The target, an RNase H type-1 domain-containing protein from Araneidae: MLLHESDLNNVSVQFFDFFTFPPWDIPQFSFLNPFSGFDKSSTAPITFQQLFHHHRYQYSSFVPIFTDGSKSDGHVGCGVVFPSDTLSYRLYTCCSVFTAELVAIFYALQEILPSNQRNFIIYTDSMSALETLSHYDNRIHPVALEILSVLQFLRNKGFNIIFCWVPSHVGISGNETADIIARFASNFSQEHFLTAILKSF

The starting binder, an antibody Fv: VH: EVQLLESGGGLVQPGGSLRLSCAASGFTFRTFEMNWVRQAPGKGLEWVSSIIPFTSKTYYADSLKGRFTISRDNSKNTLYLQMNSLRAEDTAVYYCAREYKESLGIWGQGTLVTVSS VL: QSVLTQPPSASGTPGQRVTISCTGTSSNFGASDEVSWYQQLPGTAPKLLIYGNNKRPSGVPNRFSGSKSGTSASLAISGLRSEDFADYYCGTRLPSVNVYVFGGGTRLEIK

Predicted starting complex, target first:
């Protein structure tokens, strides 16, 4: 259950119900890593930027969306960056950074749902989130389960959604922006405040 | 294996109410848009309502807005249609249907609603 | 009054080819809008025959085919069989208001 505030005095609550995919309808999930084989501690940031530029050229018909989650000093937030807009949400202080990473992906998908565009690529620096989505089992994180459900619906509608890992803090601007807005979600205008409560959290 | 089974139809007086149910099986219900379509005796198909998963968005035929409410319960794999203030022109067989790529690919067998004194 | 116009009836003899038309306007059935076709046998629920203008679901014979050009769509049935006696409906989604609309239906008689 995610809480968010739609105006000054309202709190929005998102419920994530538990369910199990049938054995014959388990979602397929994979992700790209164009940075495989490059060690962050021994590789200059410009090399990662060049790899990302080459990757973007190959996927130029896909709308890029960057996501990130953050937790510091009791503040939990997530950020979503689109080509012409950004979204940020403050989450309940009991949420982990891992939950925030997944919630960022969830909200990216919520913006995709009403879109007329069909080709999207979602970037995250959370390998843990991607690996969780890749390994469905009955104990999967509730937000990850909801993400897989939404992805299956989008595929049924004809959407092409690709996930791609990116290294953090190497100058990939969309990812840097997502990190910044996730970290300062609680410092945005007091008119907008999102709090998430997960039922199983 | 994919099945949709409507229930809850019957005879009701004008001004009355009924709730229709559609039990779904053989597919992952929560990942599909679901629809109600009706057919008056001897007439053609008329779309009634749809419910989109994940967004809480619901849509209704213009003439029915305000009297009918579509809902779903993913934990029970069930679609609902609450029909209030029923009129004689609401007499029809009501089908539930599963959407796929902007078409209605799977249909139930329907349940008859008769609105008559 | 249906947004999509179909002839009320059509007929053919076994083995022949018949076409059923479905016509709308540029505002409700334009070039980017897709048609679907439904078969309803007497006393049964409708069944999807064609989606995306010309695509057949699994289990639908290839003697059923569809096309759409501009605001006009057509369902073609070749090799007519007595079991093809049914009502046929075209349908489309109106994206501006996110609703489905159906044609008035065509009763196909096999003589």
């Amino acid at each position: 259950m995610l809480l968010h505030e739609s105006d000054l005095n309202n709190v929005s609550v998102q419920f994530f119900d538990f369910f199990t995919f049938p054995p014959w309808d388990i979602p397929q999930f994979s992700f790209l890593n164009p940075f495989s084989g490059f060690d962050k501690s021994s590789t200059a940031p410009i090399t990662f930027q060049q790899l990302f530029h080459h990757h973007r050229y190959q996927y130029s018909s896909f709308v890029p969306i960057f996501t990130d989650g953050s937790k510091s000093d009791g503040h939990v937030g997530c950020g979503v960056v689109f080509p012409s807009d950004t979204l940020s949400y403050r989450l309940y202080t009991c949420c982990s950074v891992f939950t925030a990473e997944l919630v960022a992906i969830f909200y990216a998908l919520q913006e995709i749902l009403p879109s007329n565009q069909r080709n999207f690529i979602i970037y995250t620096d959370s390998m843990s989130a991607l690996e969780t989505l890749s390994h469905y089992d009955n104990r999967i994180h509730p937000v990850a389960l909801e993400i897989l459900s939404v992805l299956q619906f989008l595929r049924n509608k004809g959407f092409n959604i690709i996930f791609c890992w990116v290294p953090s803090h190497v100058g990939i601007s969309g990812n840097e922006t997502a990190d910044i807005i996730a970290r300062f979600a609680s410092n945005f205008s007091q008119e907008h405040f999102l709090t998430a409560i997960l039922k199983s959290f | 294996e994919v099945q949709l089974l409507e229930s809850g139809g019957g005879l009701v007086q004008p001004g009355g109410s009924l709730r229709l149910s559609c039990a779904a099986s053989g597919f992952t219900f929560r990942t599909f848009e679901m629809n109600w379509v009706r057919q008056a005796p001897g007439k053609g198909l008329e779309w009634v309502s749809s419910i989109i998963p994940f967004t809480s968005k619901t849509y209704y035929a213009d003439s029915l807005k305000g009297r009918f409410t579509i809902s779903r319960d993913n934990s029970k794999n069930t679609l609902y249609l609450q029909m209030n203030s029923l009129r004689a022109e609401d007499t029809a067989v009501y089908y539930c249907a599963r959407e796929y790529k902007e078409s209605l690919g799977i249909w139930g067998q329907g349940t008859l609603v008769t609105v008559s004194s | 009054q249906s947004v999509l116009t179909q002839p009320p009836s059509a007929s053919g003899t076994p083995g022949q080819r018949v076409t059923i038309s479905c016509t709308g306007t540029s505002s409700n059935f334009g070039a980017s809008d897709e048609v679907s076709w439904y078969q309803q046998l007497p006393g049964t629920a409708p069944k999807l025959l064609i989606y995306g203008n010309n695509k057949r679901p699994s289990g639908v014979p290839n003697r059923f085919s569809g096309s759409k050009s501009g605001t006009s769509a057509s369902l073609a049935i070749s090799g007519l069989r007595s079991e093809d006696f049914a009502d046929y409906y075209c349908g489309t989604r109106l994206p501006s208001v996110n609703v489905y609309v159906f044609g008035g239906g065509t009763r196909l008689e096999i003589k």

The site centred on a helical stretch of the target running from Glu146 to Lys157, beside a loop bearing Phe19, Phe21 and Asp25. Nearly all the starting contacts came from the heavy-chain CDRs. Binder residues are prefixed H: (heavy) or L: (light), target residues have no prefix, and numbering is sequential along each chain. All structures and binding effects described here were computed rather than measured. Each candidate was built on the best design so far, the baseline, and compared with it.

H:Thr28Asp replaced a CDR-H1 threonine that rested against Phe21 and hydrogen-bonded to Asp25. The predicted call was far worse, and the baseline stood. The candidate could not be placed reliably on the target. A likely cause was repulsion between the new carboxylate and Asp25.

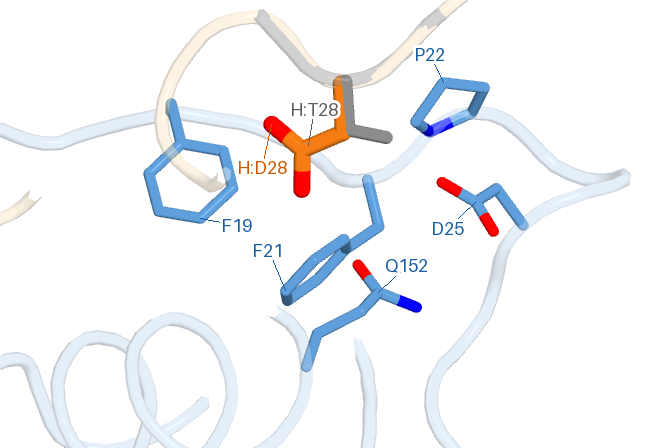
H:Thr28Asp overlaid on the baseline pose, with the old side chain gray, the new one orange and target residues, including Phe21 and Asp25, blue. In every panel, a dashed line is a polar contact in that particular model; a bond that most other predictions lack is treated as absent in the text.

H:Ile52Leu altered a CDR-H2 residue that only grazed Phe153. After this substitution, predicted affinity was about the same, and it was not kept. The pose shifted: the leucine and L:Arg93 met Pro114, and H:Lys57 formed a salt bridge with Glu111. Meanwhile H:Thr28 let go of Phe21 and Asp25, and H:Thr31 left Ser149, so gains and losses may have cancelled.

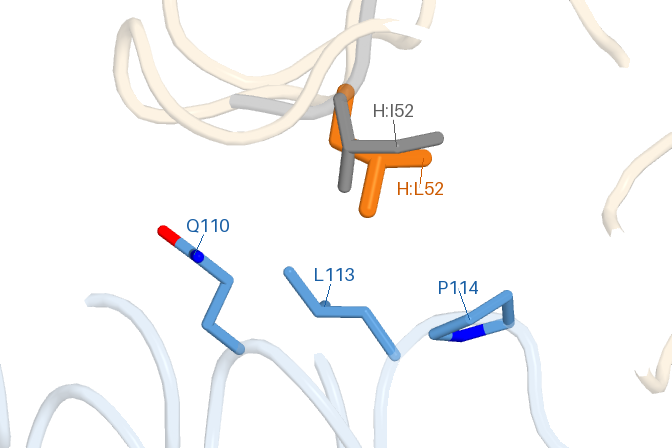
H:Ile52Leu near Gln110, Leu113 and Pro114, with the baseline binder overlaid on the new pose.

H:Thr28Asn put a neutral amide in place of the threonine touching Phe21 and Asp25. In this binder it was predicted to impair binding, and threonine stayed. No dependable pose emerged. Since asparagine also did harm, though less than aspartate, charge was probably only part of the problem; threonine's compact, branched shape may suit this loop.

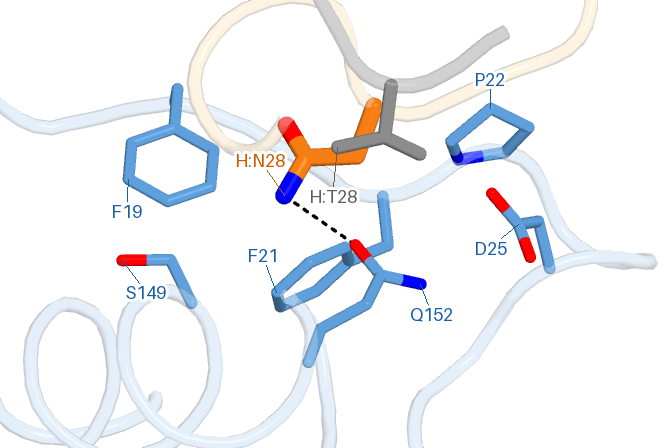
H:Thr28Asn beside Phe21, Pro22 and Asp25.

H:Glu33Tyr exchanged the CDR-H1 glutamate that formed a salt bridge with Lys157. With tyrosine there, modelled binding weakened sharply, and the candidate was dropped. Its position on the target was uncertain, but a bulky neutral ring presumably could not stand in for the charge pairing.

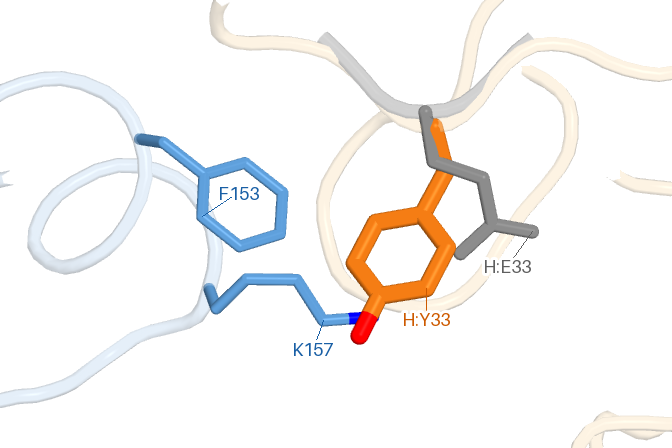
H:Glu33Tyr overlaid on the baseline pose, with Phe153 and Lys157.

H:Phe27Ile and H:Phe32Asp came together in CDR-H1, where the former ring brushed Trp24 and the latter lay against Asn156. The computed verdict was far worse, and neither was retained. There was no trustworthy pose to inspect. Losing both rings may have unsettled the loop or its fit against Asn156, but the two effects could not be separated.

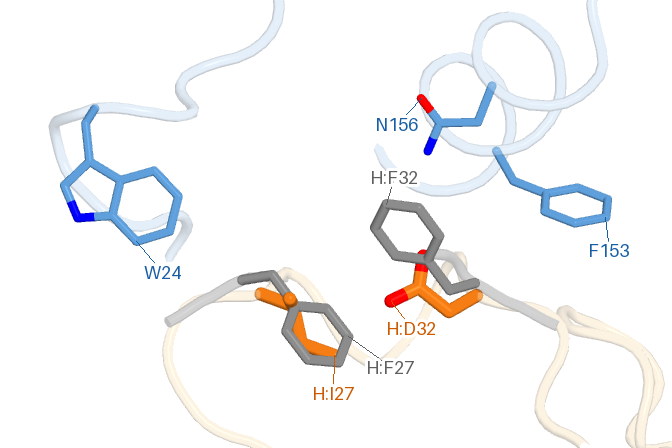
H:Phe27Ile and H:Phe32Asp overlaid on the baseline pose, with Trp24, Phe153 and Asn156.

H:Ile52Tyr introduced an aromatic ring where isoleucine had just reached Phe153. After the change, predicted affinity was higher, and this candidate became the baseline. The tyrosine packed against both Phe153 and Lys157, suggesting that it filled space the isoleucine had left open. Elsewhere, H:Thr31 gained side-chain and backbone hydrogen bonds to Asn156, and H:Thr28 reached Pro22. These gains apparently outweighed the loss of the salt bridge from H:Arg30 to Glu146 and of the contact between H:Thr31 and Phe153.

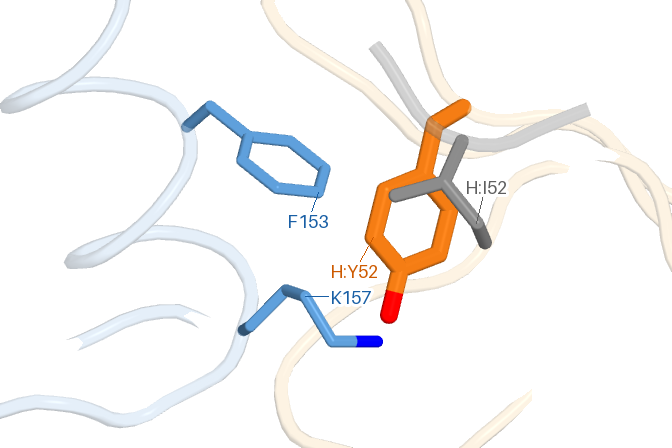
H:Ile52Tyr with Phe153 and Lys157.

H:Phe32Met replaced the ring against Asn156, while L:Pro95Ser changed a CDR-L3 proline in faint contact with Asn116. Introduced together, they were predicted to impair binding severely and were discarded. No clear binding mode was found. Flexible methionine may be a poor substitute for a flat ring, though removing the proline could also have loosened CDR-L3.

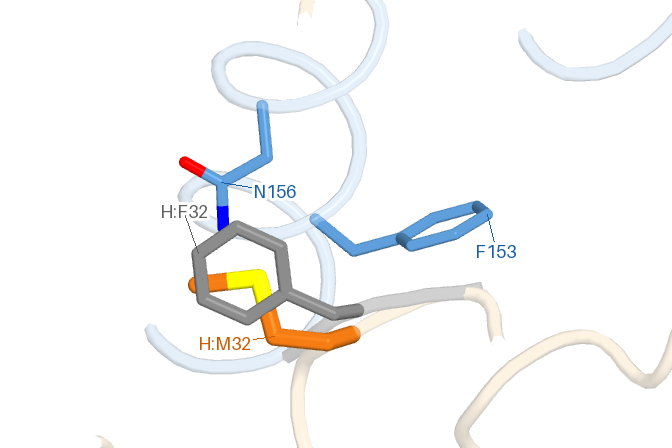
H:Phe32Met overlaid on the baseline pose, with Phe153 and Asn156.

H:Thr31Asp changed the CDR-H1 residue that leaned on Gln152 and hydrogen-bonded to Asn156. With aspartate, predicted binding weakened greatly, leaving the baseline as it was. The complex could not be modelled with confidence. A charged group pressed against the helix would probably be costly to strip of water, and it lacks threonine's hydroxyl donor and methyl group.

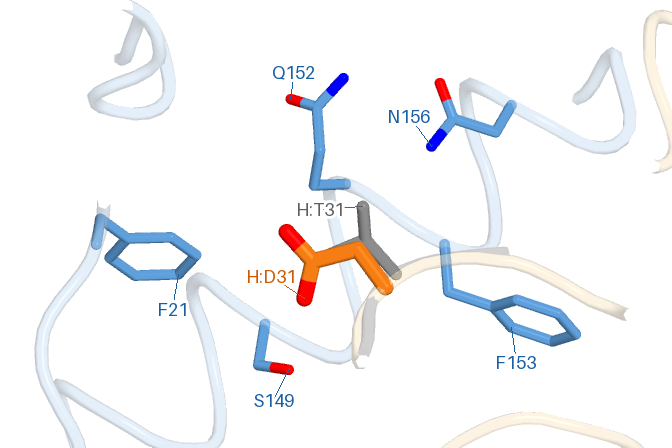
H:Thr31Asp overlaid on the baseline pose, near Gln152, Phe153 and Asn156.

H:Lys101Glu reversed the charge of a CDR-H3 residue that touched Gly158 and shared a backbone-to-backbone hydrogen bond with Asn156. The predicted call was no real difference, so lysine remained. Both contacts survived, which suggested that this position worked mainly through its backbone.

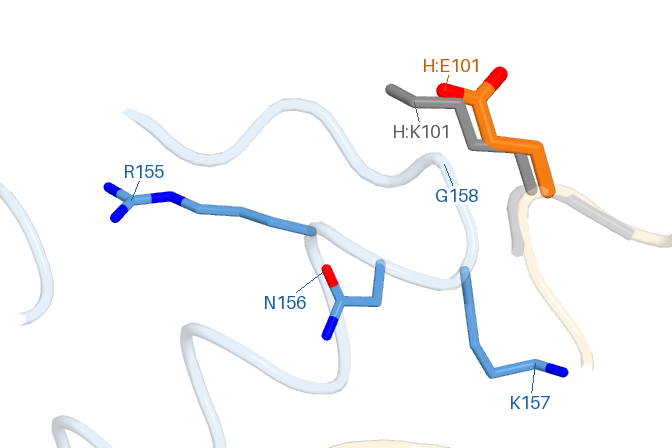
H:Lys101Glu with Arg155, Asn156, Lys157 and Gly158.

H:Tyr100Phe removed the hydroxyl from a CDR-H3 tyrosine lying against Asn156. After this substitution, computed affinity was far lower, and tyrosine was kept. The candidate had no reliable pose. The hydroxyl appeared to matter, but the baseline's contacts did not explain why.

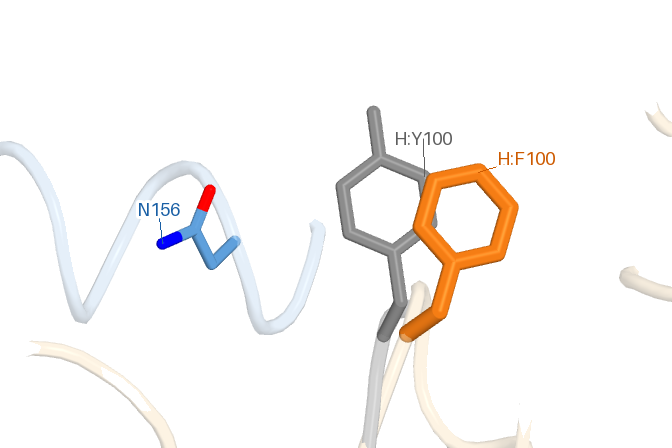
H:Tyr100Phe overlaid on the baseline pose, with Asn156.

H:Tyr52Phe and L:Pro95Ile changed the tyrosine against Phe153 and Lys157 and the proline that skimmed Asn116. In this binder the pair was predicted to impair binding heavily, and it was set aside. The binding geometry was left uncertain. The tyrosine hydroxyl may have been needed, or the proline's rigidity; neither substitution was tried alone.

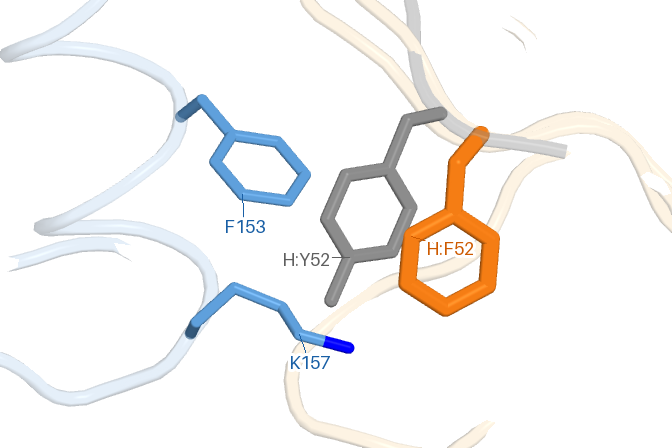
H:Tyr52Phe with Phe153 and Lys157.

H:Arg30Gly removed a CDR-H1 side chain that lay on Phe19. With glycine, modelled binding weakened greatly, and the baseline held. Only a glancing contact with Phe19 remained, and a new one between H:Phe54 and Phe16 evidently did not compensate. Lost packing and a more flexible loop were both plausible causes.

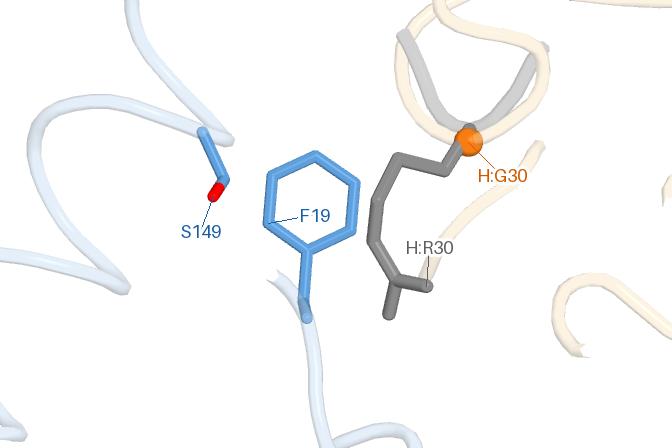
H:Arg30Gly with Phe19 and Ser149.

H:Thr55Arg lengthened a CDR-H2 residue that had no consistent contact with the target. The computed call was better, and the substitution joined H:Tyr52 in the baseline. The arginine packed against Gln110 and hydrogen-bonded to it, probably because its long side chain could carry hydrogen-bond donors across a gap that threonine could not span.

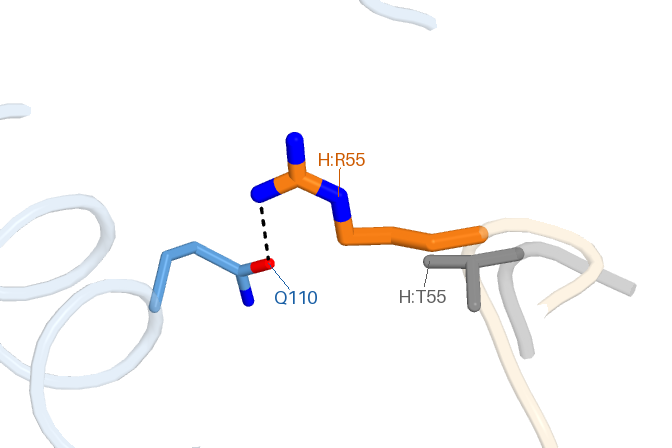
H:Thr55Arg with Gln110.

H:Glu102Asp shortened a CDR-H3 glutamate that had paired with Lys157 at the start but formed a salt bridge with Arg118 in this baseline. After the change, predicted affinity was much lower, and glutamate stayed. Aspartate still paired with Arg118, so the contacts did not account for the drop, although its shorter reach may have strained the geometry.

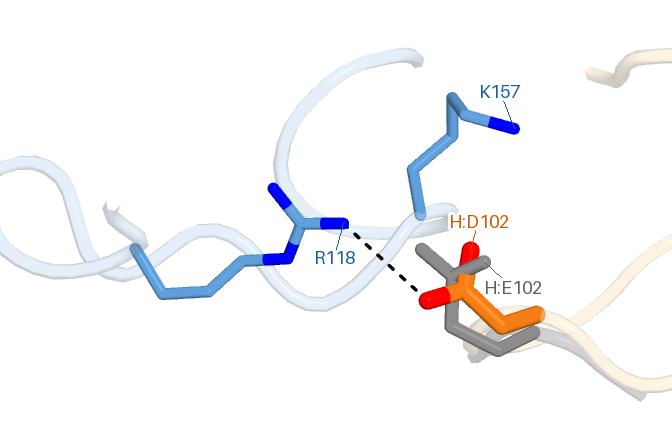
H:Glu102Asp with Arg118 and Lys157.

H:Phe54His replaced a CDR-H2 ring nestled against Leu113, Val150 and Phe153, and H:Glu99Asp shortened a CDR-H3 glutamate salt-bridged to Lys157. When introduced together, they were predicted to improve binding, and both entered the baseline. Histidine gave up Leu113 and Phe153 but kept Val150, and it both touched and hydrogen-bonded to Ser149. Aspartate lost the salt bridge and only brushed Asn156 and Lys157, while H:Glu102 gained packing and a salt bridge with that lysine. H:Arg55 also added a hydrogen bond to Gln14. The rearranged polar network may explain the gain, but neither substitution could be credited alone.

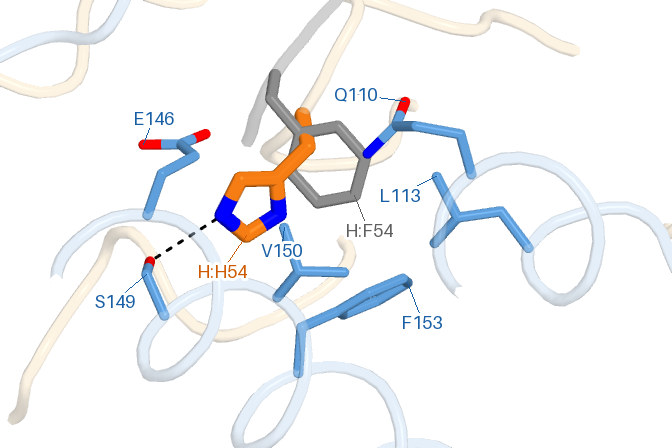
H:Phe54His near Leu113, Ser149, Val150 and Phe153.

The best design overall carried H:Ile52Tyr, H:Phe54His, H:Thr55Arg and H:Glu99Asp: VH: EVQLLESGGGLVQPGGSLRLSCAASGFTFRTFEMNWVRQAPGKGLEWVSSIYPHRSKTYYADSLKGRFTISRDNSKNTLYLQMNSLRAEDTAVYYCARDYKESLGIWGQGTLVTVSS VL: QSVLTQPPSASGTPGQRVTISCTGTSSNFGASDEVSWYQQLPGTAPKLLIYGNNKRPSGVPNRFSGSKSGTSASLAISGLRSEDFADYYCGTRLPSVNVYVFGGGTRLEIK

It was predicted to bind far better than the starting Fv, and its interface was modelled with confidence.

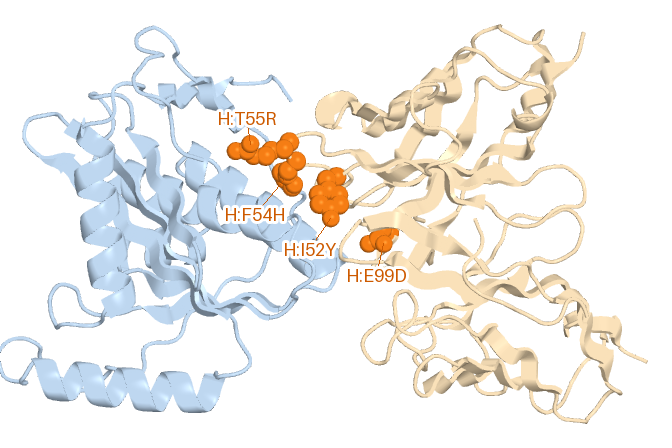
The whole final complex, with the target pale blue, the binder pale orange and the side chains that differ from the start as orange spheres.

The predictions favored a binder that surrounded Phe153, Asn156 and Lys157. Phe153 was covered by H:Pro53 and by tyrosine at H:52, which outperformed isoleucine where leucine had not. Asn156 was held by the rings of H:Phe32 and H:Tyr100, with hydrogen bonds from H:Thr31 and the backbone of H:101, a position that tolerated either charge. Lys157 was met by the long acidic side chains of H:Glu33 and H:Glu102 and a hydrogen bond with L:Asn98. On the flanks, the models preferred a small, branched threonine at H:28, arginine at H:30 against Phe19, and another arginine at H:55 reaching Gln110. Histidine at H:54 and aspartate at H:99 were supported only as a pair.

The same predictions argued against aspartate at H:28 or H:31, asparagine at H:28, glycine at H:30, trading the acid at H:33 for a ring, shortening H:Glu102 and removing the hydroxyl of H:Tyr100. Replacements of H:Phe27, H:Phe32, H:Tyr52 and L:Pro95 fared badly but were tested only in pairs, so keeping those residues was the cautious reading.